Editing a nanobody against a bacterial DUF2493 domain-containing protein

Target, the DUF2493 domain-containing protein: MKLAVIGSKEFQDFRLLAIEIEKENNVTKIISGAALGTDSLARRYAIQNNIPLLEFPPDYAKYGTQAKHVRDNQIVNHCDKVLAFWDGVCEGTKYTMDYAHQQKVPVRIVWVGKPRTGNKM

Starting nanobody, numbered sequentially and not by an antibody scheme: QVQLAESGGGLVQAGGSLRLSCAASGRTSSLLAMGWFRQAPGKERDFVAGIDLGTGDTYYADSVKGRFTITRDNYKNTLYLQMDSLKPEDTAVYYCKGLEGAGYTVPLRDVWGQGTLVTVSS

Co-folded model of the target and the binder:
């Protein structure tokens, strides 16, 4: 199963991300957006666990202001399921969840709060 | 369409307890997830606790872990937030949120209640 891992650039809880990915069965590839935060943690998890990683950076030269939305569509189009670390308000994460829903790709939401004090975590 | 109504807010002393309710009405079978958020004066709305209605998994903000418990009654379509060991910093308007997916051809819809005030006195 190809798992897309999405969430905000501010999400920094690697332990939670790892726990929640491990709840998913038969993950054979991780798909992410090559951004900071959630995407960086997904990359770390994939490397540490020897899981193939496919990253989609935005292509601003080709798509201009739509580059992030096109990239988010690419993430969804290459996965079987979306795991979203969502604070309930982040519109970028919501966009990807909306597109996945429209494409009949299952979405599981991990609700997260704002980062705690102590920026190292 | 789904509608959410919160109740159970009020004034309580620090160290006390309160239980919030969020009644969902309308096309409640389209809800995918529900959660509680709070907004203190002059601050942004923050996540408190949430539940995935498909799996039953629960999630908590670090500031409330061990003190707050989210539960649901699927039969009554009601979400609860049990708040124990309340602190003055928990003072806020508490909002219920739902994420509605009425069908695969429409975007997911954010549904908010009107809010219920919780005041924790020292």
């Amino acid at each position: 199963m190809k798992l897309a891992v999405i969430g905000s650039k501010e999400f920094q809880d690697f332990r939670l991300l790892a726990i929640e990915i491990e709840k998913e069965n038969n993950v054979t590839k991780i798909i992410s957006g090559a951004a900071l935060g959630t995407d960086s943690l997904a990359r770390r998890y994939a490397i540490q666990n020897n899981i193939p990683l496919l990253e989609f950076p935005p292509d601003y030269a080709k798509y201009g202001t739509q580059a992030k939305h096109v990239r988010d569509n690419q993430i969804v189009n290459h996965c079987d399921k979306v795991l979203a670390f969502w604070d309930g308000v982040c519109e970028g994460t919501k966009y990807t969840m909306d597109y996945a829903h429209q494409q009949k790709v299952p979405v599981r939401i991990v609700w997260v709060g704002k980062p705690r004090t102590g920026n190292k975590m | 369409q789904v509608q959410l109504a919160e109740s159970g807010g009020g004034l309580v002393q620090a160290g006390g307890s309160l239980r919030l309710s969020c009644a969902a009405s309308g096309r409640t079978s389209s809800l995918l997830a529900m959660g509680w958020f709070r907004q203190a004066p002059g601050k942004e709305r923050d996540f408190v606790a949430g539940i995935d209605l498909g799996t039953g998994d629960t999630y908590y903000a670090d500031s409330v872990k061990g003190r707050f418990t989210i539960t649901r009654d699927n039969y009554k379509n009601t979400l609860y937030l049990q708040m124990d060991s309340l602190k003055p910093e928990d003072t806020a308007v508490y909002y219920c949120k739902g994420l509605e997916g009425a069908g695969y051809t429409v975007p997911l819809r954010d549904v908010w209640g009107q809010g219920t005030l919780v005041t924790v006195s020292s």

All structures and binding outcomes here are computed predictions, not measurements.

1. Q: Binder A33 in CDR1 rests against target W111, and binder Y104 in CDR3 against target H101 and K104. Is A33G/Y104G favourable or unfavourable for binding?
A: Strongly unfavourable, as predicted, and no reliable pose emerges. Both edits remove packing side chains and add flexibility, so either could be responsible. The starting nanobody remains the parent sequence, the best so far and the basis of the next design.

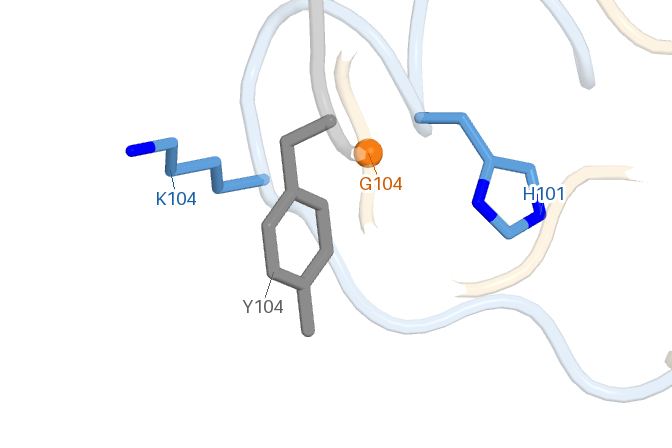
Y104G near target H101 and K104, with the old side chain in gray, the new in orange and target residues in blue. These views use one predicted model apiece and draw its polar contacts as dashes; only those that persist from model to model count as bonds in the text.

2. Q: Binder D110 in CDR3 grazes target W86 and K94. Could D110W give the binder a tighter hold?
A: No, a much looser hold is predicted, with no dependable pose. Tryptophan may be too bulky here, and it removes a negative charge near the target lysine.

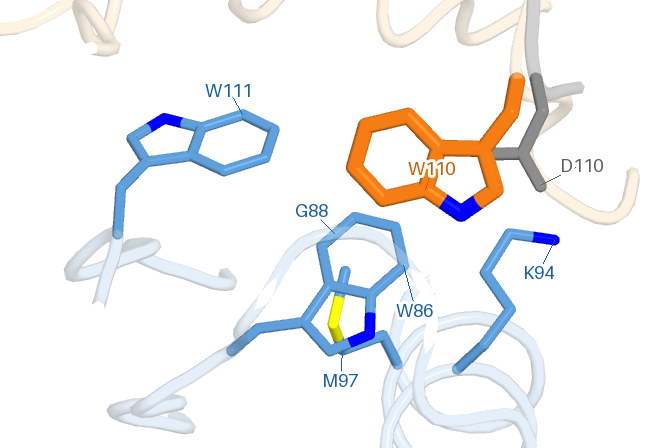
D110W laid onto the parent sequence's pose, near target W86, K94 and W111.

3. Q: In CDR2, binder I51 brushes target W111, and binder D57 lies near the like charge of target E20. Is I51L/D57L deleterious to binding?
A: No, it is predicted to be neutral, and it is not kept. Binder L51 still brushes target W111, while binder L57 and T55 pack against target R108. Binder Y59 gains a hydrogen bond to that arginine, and binder D52 one to the target's I109 backbone. These apparent gains leave the unchanged outcome unexplained.

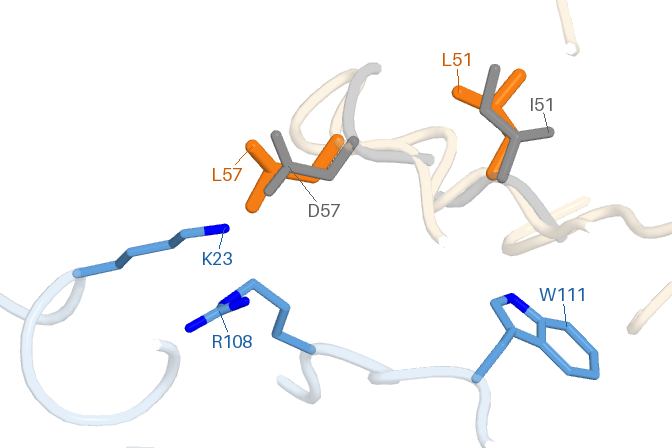
I51L/D57L with target K23, R108 and W111.

4. Q: Binder L99 in CDR3 lies against target W86. Good or bad for binding: L99R?
A: Very bad, by prediction, and the binder cannot be placed reliably. Arginine probably forces a charge into a hydrophobic contact that suits leucine.

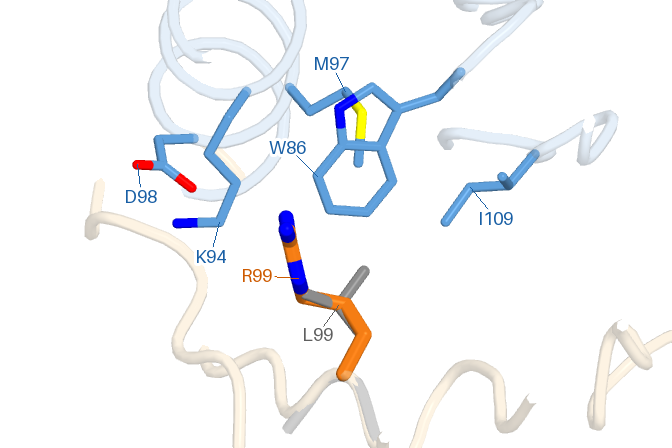
L99R laid onto the parent sequence's pose, near target W86, K94 and M97.

5. Q: Binder P107 in CDR3 lightly touches target D98 and Q102. Does the binder bind better with P107D?
A: No, predicted binding is far worse, and the pose is uncertain. Aspartate may repel target D98, and the loop may miss proline's stiffness.

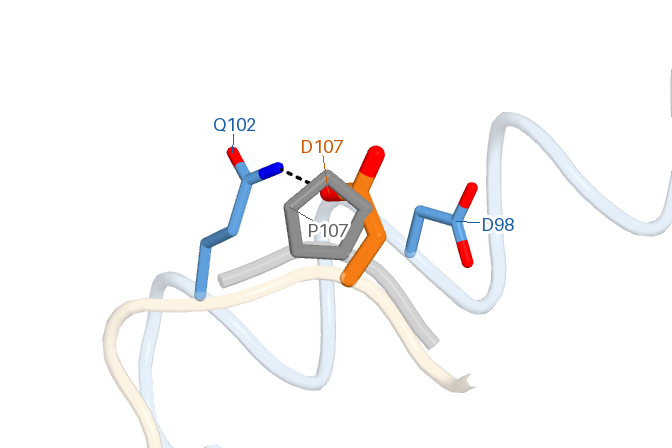
P107D with target D98 and Q102.

6. Q: Binder G50 in CDR2 just reaches target W111. Is G50E favourable or unfavourable for binding?
A: Highly unfavourable in the prediction, which finds no convincing pose. There is probably no room for a long, charged side chain beside the tryptophan ring.

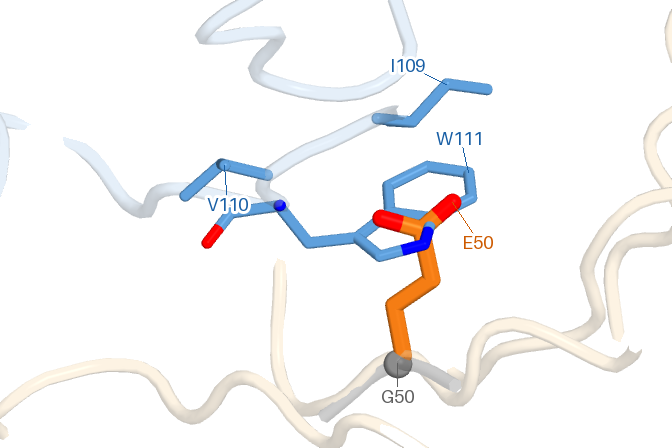
G50E laid onto the parent sequence's pose, near target I109, V110 and W111.

7. Q: The backbone of binder G103 in CDR3 hydrogen-bonds to target H101. Could G103I tighten the hold?
A: No, a looser hold is expected, and the pose is unresolved. Branched isoleucine may resist a loop shape that glycine adopts easily.

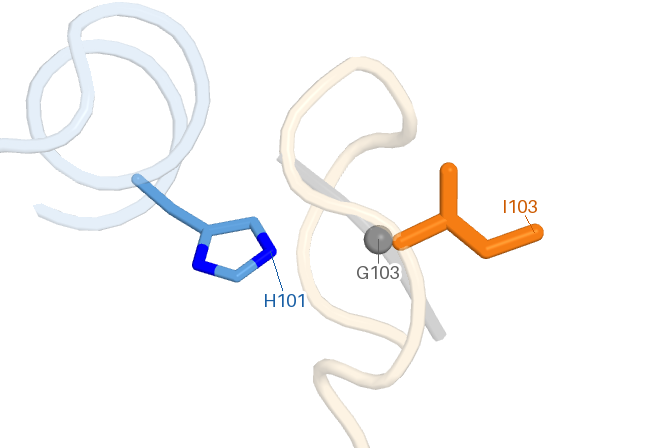
G103I with target H101.

8. Q: Binder D52 in CDR2 skims target R108 and I109, while binder Y104 leans on target H101 and K104. Is D52N/Y104A deleterious to binding?
A: No; it is predicted to be highly advantageous, and this design becomes the parent sequence. Binder N52 hydrogen-bonds to target W111 and the target's I109 backbone, and binder A104 keeps the contact with target K104. Asparagine can donate hydrogen bonds as well as accept them, which may suit this target strand, but the two edits' contributions cannot be separated.

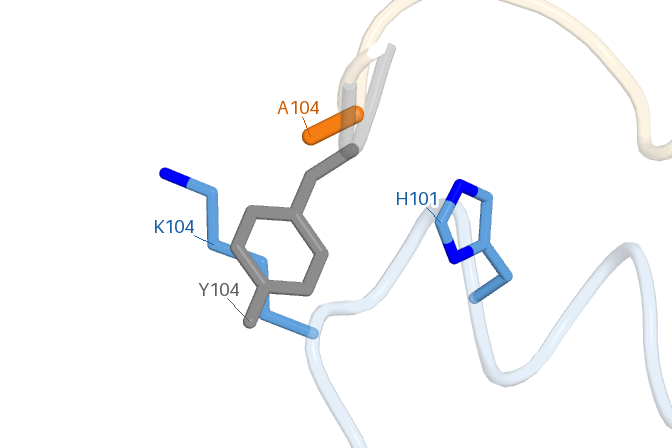
Y104A with target H101 and K104.

9. Q: Binder Y59 in CDR2 packs against target V110 and W111 and now hydrogen-bonds to the target's I109 backbone. Good or bad for binding: Y59F?
A: Very bad, as computed. The ring keeps its packing partners, but the hydrogen bond disappears and the pose shifts. Only the hydroxyl is removed, so it probably helps align the binder on the strand.

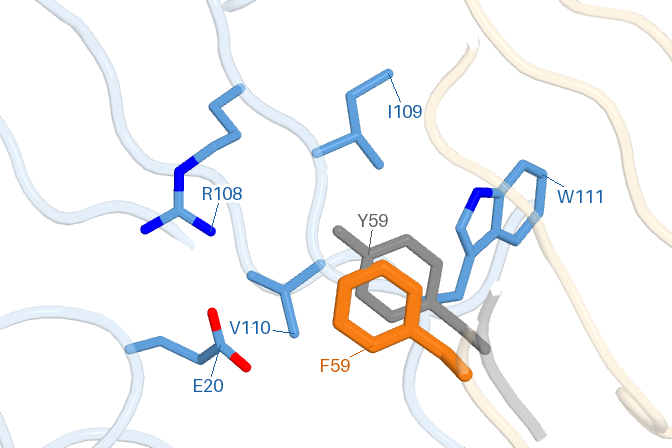
Y59F with target I109, V110 and W111.

10. Q: Binder I51 has marginal contact with target W111, as does binder R109 in CDR3 with target K94. Does the binder bind better with I51T/R109P?
A: No, far worse by prediction, with no settled pose. Such light contacts explain little. Threonine might weaken the nanobody's own core, or proline might distort CDR3.

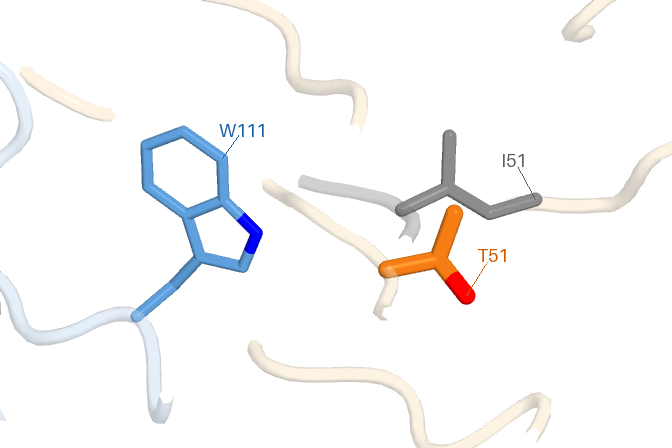
I51T with target W111.

11. Q: In CDR3, binder G101 grazes target H101, and the binder's G103 backbone hydrogen-bonds to the same histidine. Is G101Y/G103R favourable or unfavourable for binding?
A: Strongly unfavourable, as modelled, and no clear pose results. Replacing two glycines with large residues may crowd or reshape the loop.

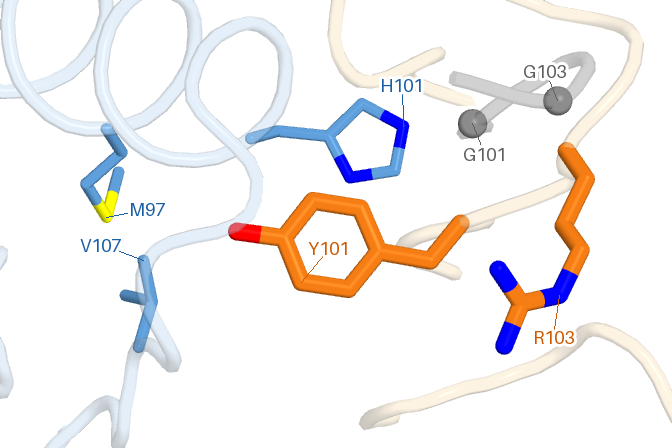
G101Y/G103R with target M97, H101 and V107.

12. Q: Binder G50 brushes target W111, and binder R109 brushes target K94. Could G50L/R109Y give a tighter hold?
A: No, the predicted hold is much looser, and the placement is unreliable. As with G50E, lack of room at binder position 50 is plausible, although R109Y may contribute.

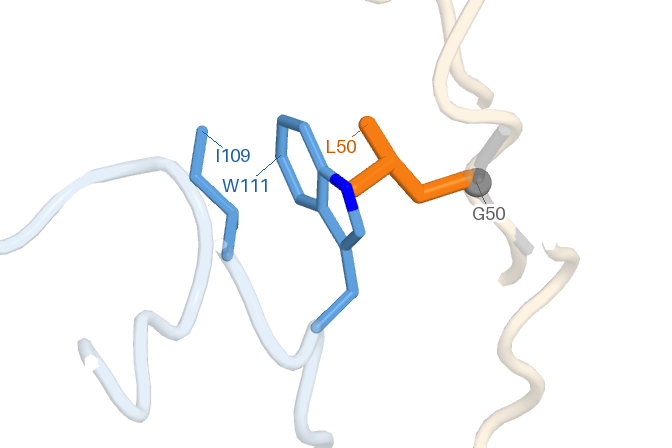
G50L laid onto the parent sequence's pose, near target I109 and W111.

13. Q: Binder N52 hydrogen-bonds to target I109 and W111, and binder A104 touches target K104. Is N52D/A104V deleterious to binding?
A: Yes, it is predicted to be severely deleterious, leaving no trustworthy pose. Losing asparagine's hydrogen-bond donor is a likely cause, though valine's branching could also matter.

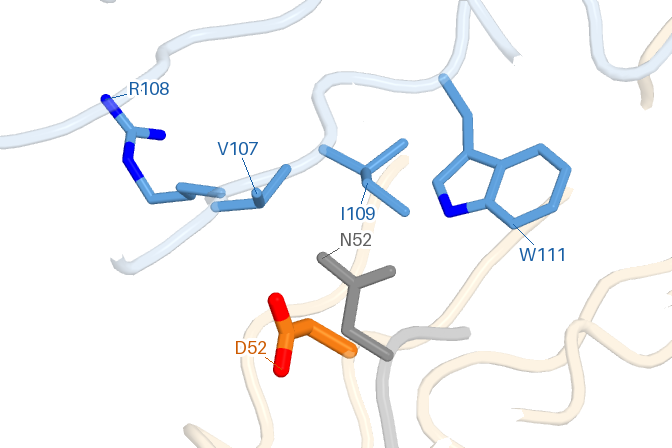
N52D with target V107, R108, I109 and W111.

14. Q: Binder G54 in CDR2 has no consistent target contact, and binder V106 in CDR3 only skims target H101. Good or bad for binding: G54N/V106S?
A: Good, by prediction, and both edits enter the parent sequence. Binder N54 still has no regular partner, and binder S106 lightly touches target D98 and H101. A small polar residue may suit that polar patch of helix, but the contacts do not show which edit helps.

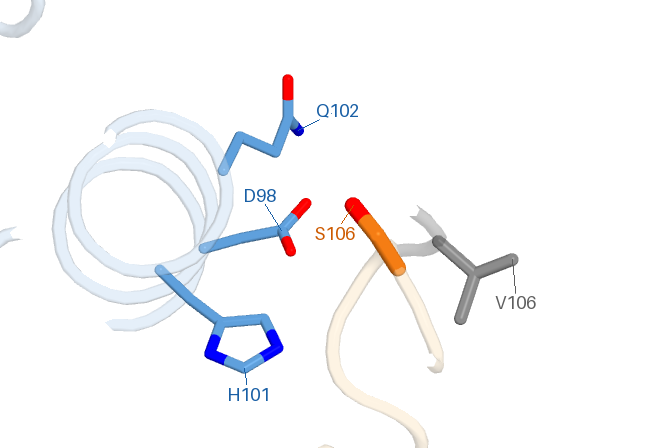
V106S with target D98, H101 and Q102.

15. Q: Binder T55 in CDR2 makes no lasting contact with the target. Does the binder bind better with T55S?
A: Yes, predicted binding is better, and the edit joins the parent sequence. Serine makes no lasting contact either, so the contacts offer no explanation. Removing a methyl group may let CDR2 settle more comfortably.

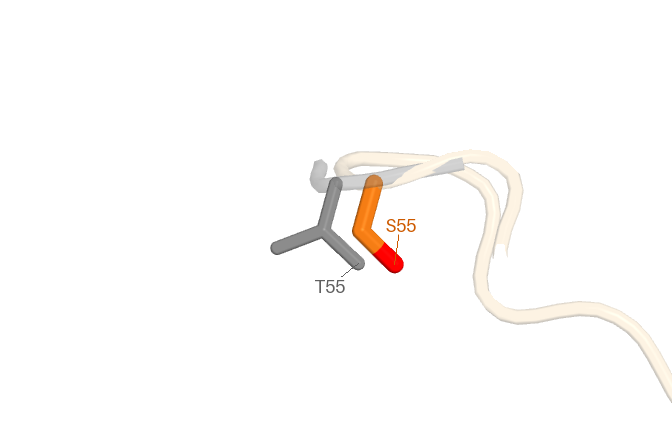
T55S, with no target residue close enough to be drawn.

16. Q: Binder Y59 hydrogen-bonds to target I109 and lies against target V110 and W111, while binder D110 now packs and forms a salt bridge with target K94. Is Y59W/D110Y favourable or unfavourable for binding?
A: Very unfavourable, as computed, with no well-defined pose. The edits remove both the bonding hydroxyl and the bridging charge. Either loss could matter, given how Y59F and D110W fare alone.

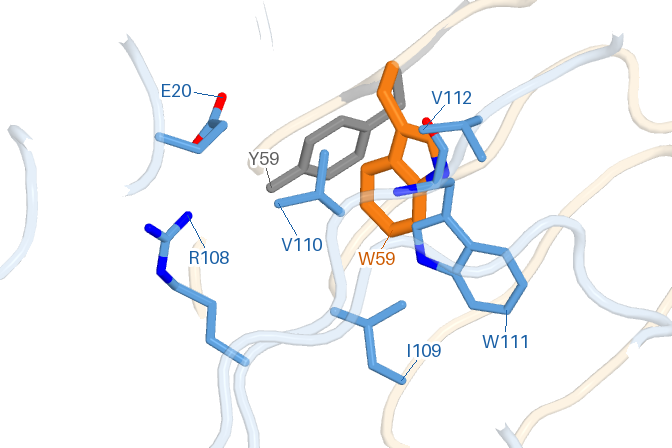
Y59W laid onto the parent sequence's pose, near target I109, V110 and W111.

17. Q: Binder N52 hydrogen-bonds to target I109 and W111, while binder G103 now has no persistent target contact. Could N52D/G103D give a tighter hold?
A: No, a far looser hold is predicted. The binder's D103 backbone gains a hydrogen bond to target H101, but binder D52 merely grazes target R108 and I109, and binder D110 loses its salt bridge to target K94. Both designs that restore aspartate at position 52 fare poorly, which suggests that asparagine matters, although neither tests it alone.

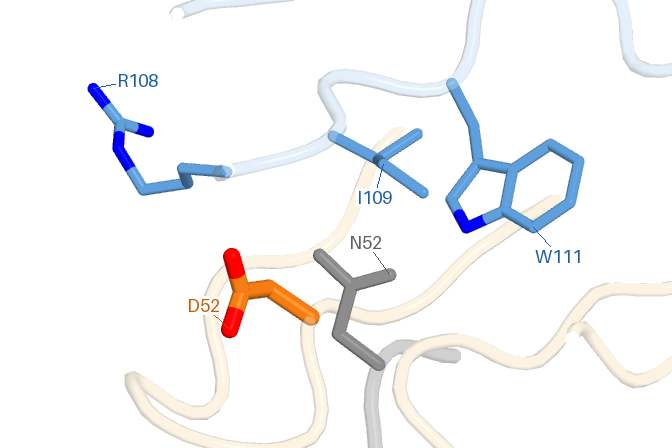
N52D with target R108, I109 and W111.

The best overall is design 15, which carries D52N/G54N/T55S/Y104A/V106S. It has a confidently modelled interface and is predicted to bind far better than the starting nanobody.

Final sequence: QVQLAESGGGLVQAGGSLRLSCAASGRTSSLLAMGWFRQAPGKERDFVAGINLNSGDTYYADSVKGRFTITRDNYKNTLYLQMDSLKPEDTAVYYCKGLEGAGATSPLRDVWGQGTLVTVSS

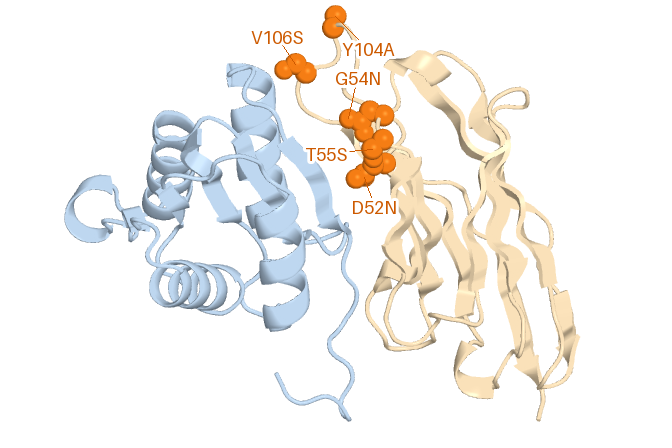
The final complex, with the target in pale blue, the binder in pale orange and side chains that differ from the start as orange spheres.

Along the target's strands, the predictions favour hydrophobic packing backed by hydrogen bonds. Binder A33, F37, F47 and Y59 surround target W111, and binder L99 covers target W86. Binder N52 and Y59 both bond to the target's I109 backbone, so position 59 appears to need tyrosine's hydroxyl, and position 52 probably a neutral amide.

Along the target's helix, the favoured design uses CDR3. Binder L108 packs against target M97, D98 and H101 and bonds through its backbone to target K94 and D98. The backbones of binder G101 and T105 bond to target H101, and acidic binder D110 pairs with target K94.

The predictions also favour serine at binder position 55 and accommodate small residues at 104 and 106. They argue against replacing the binder's glycines at 50 and 103, and against arginine at 99, aspartate at 107 or an aromatic residue at 110.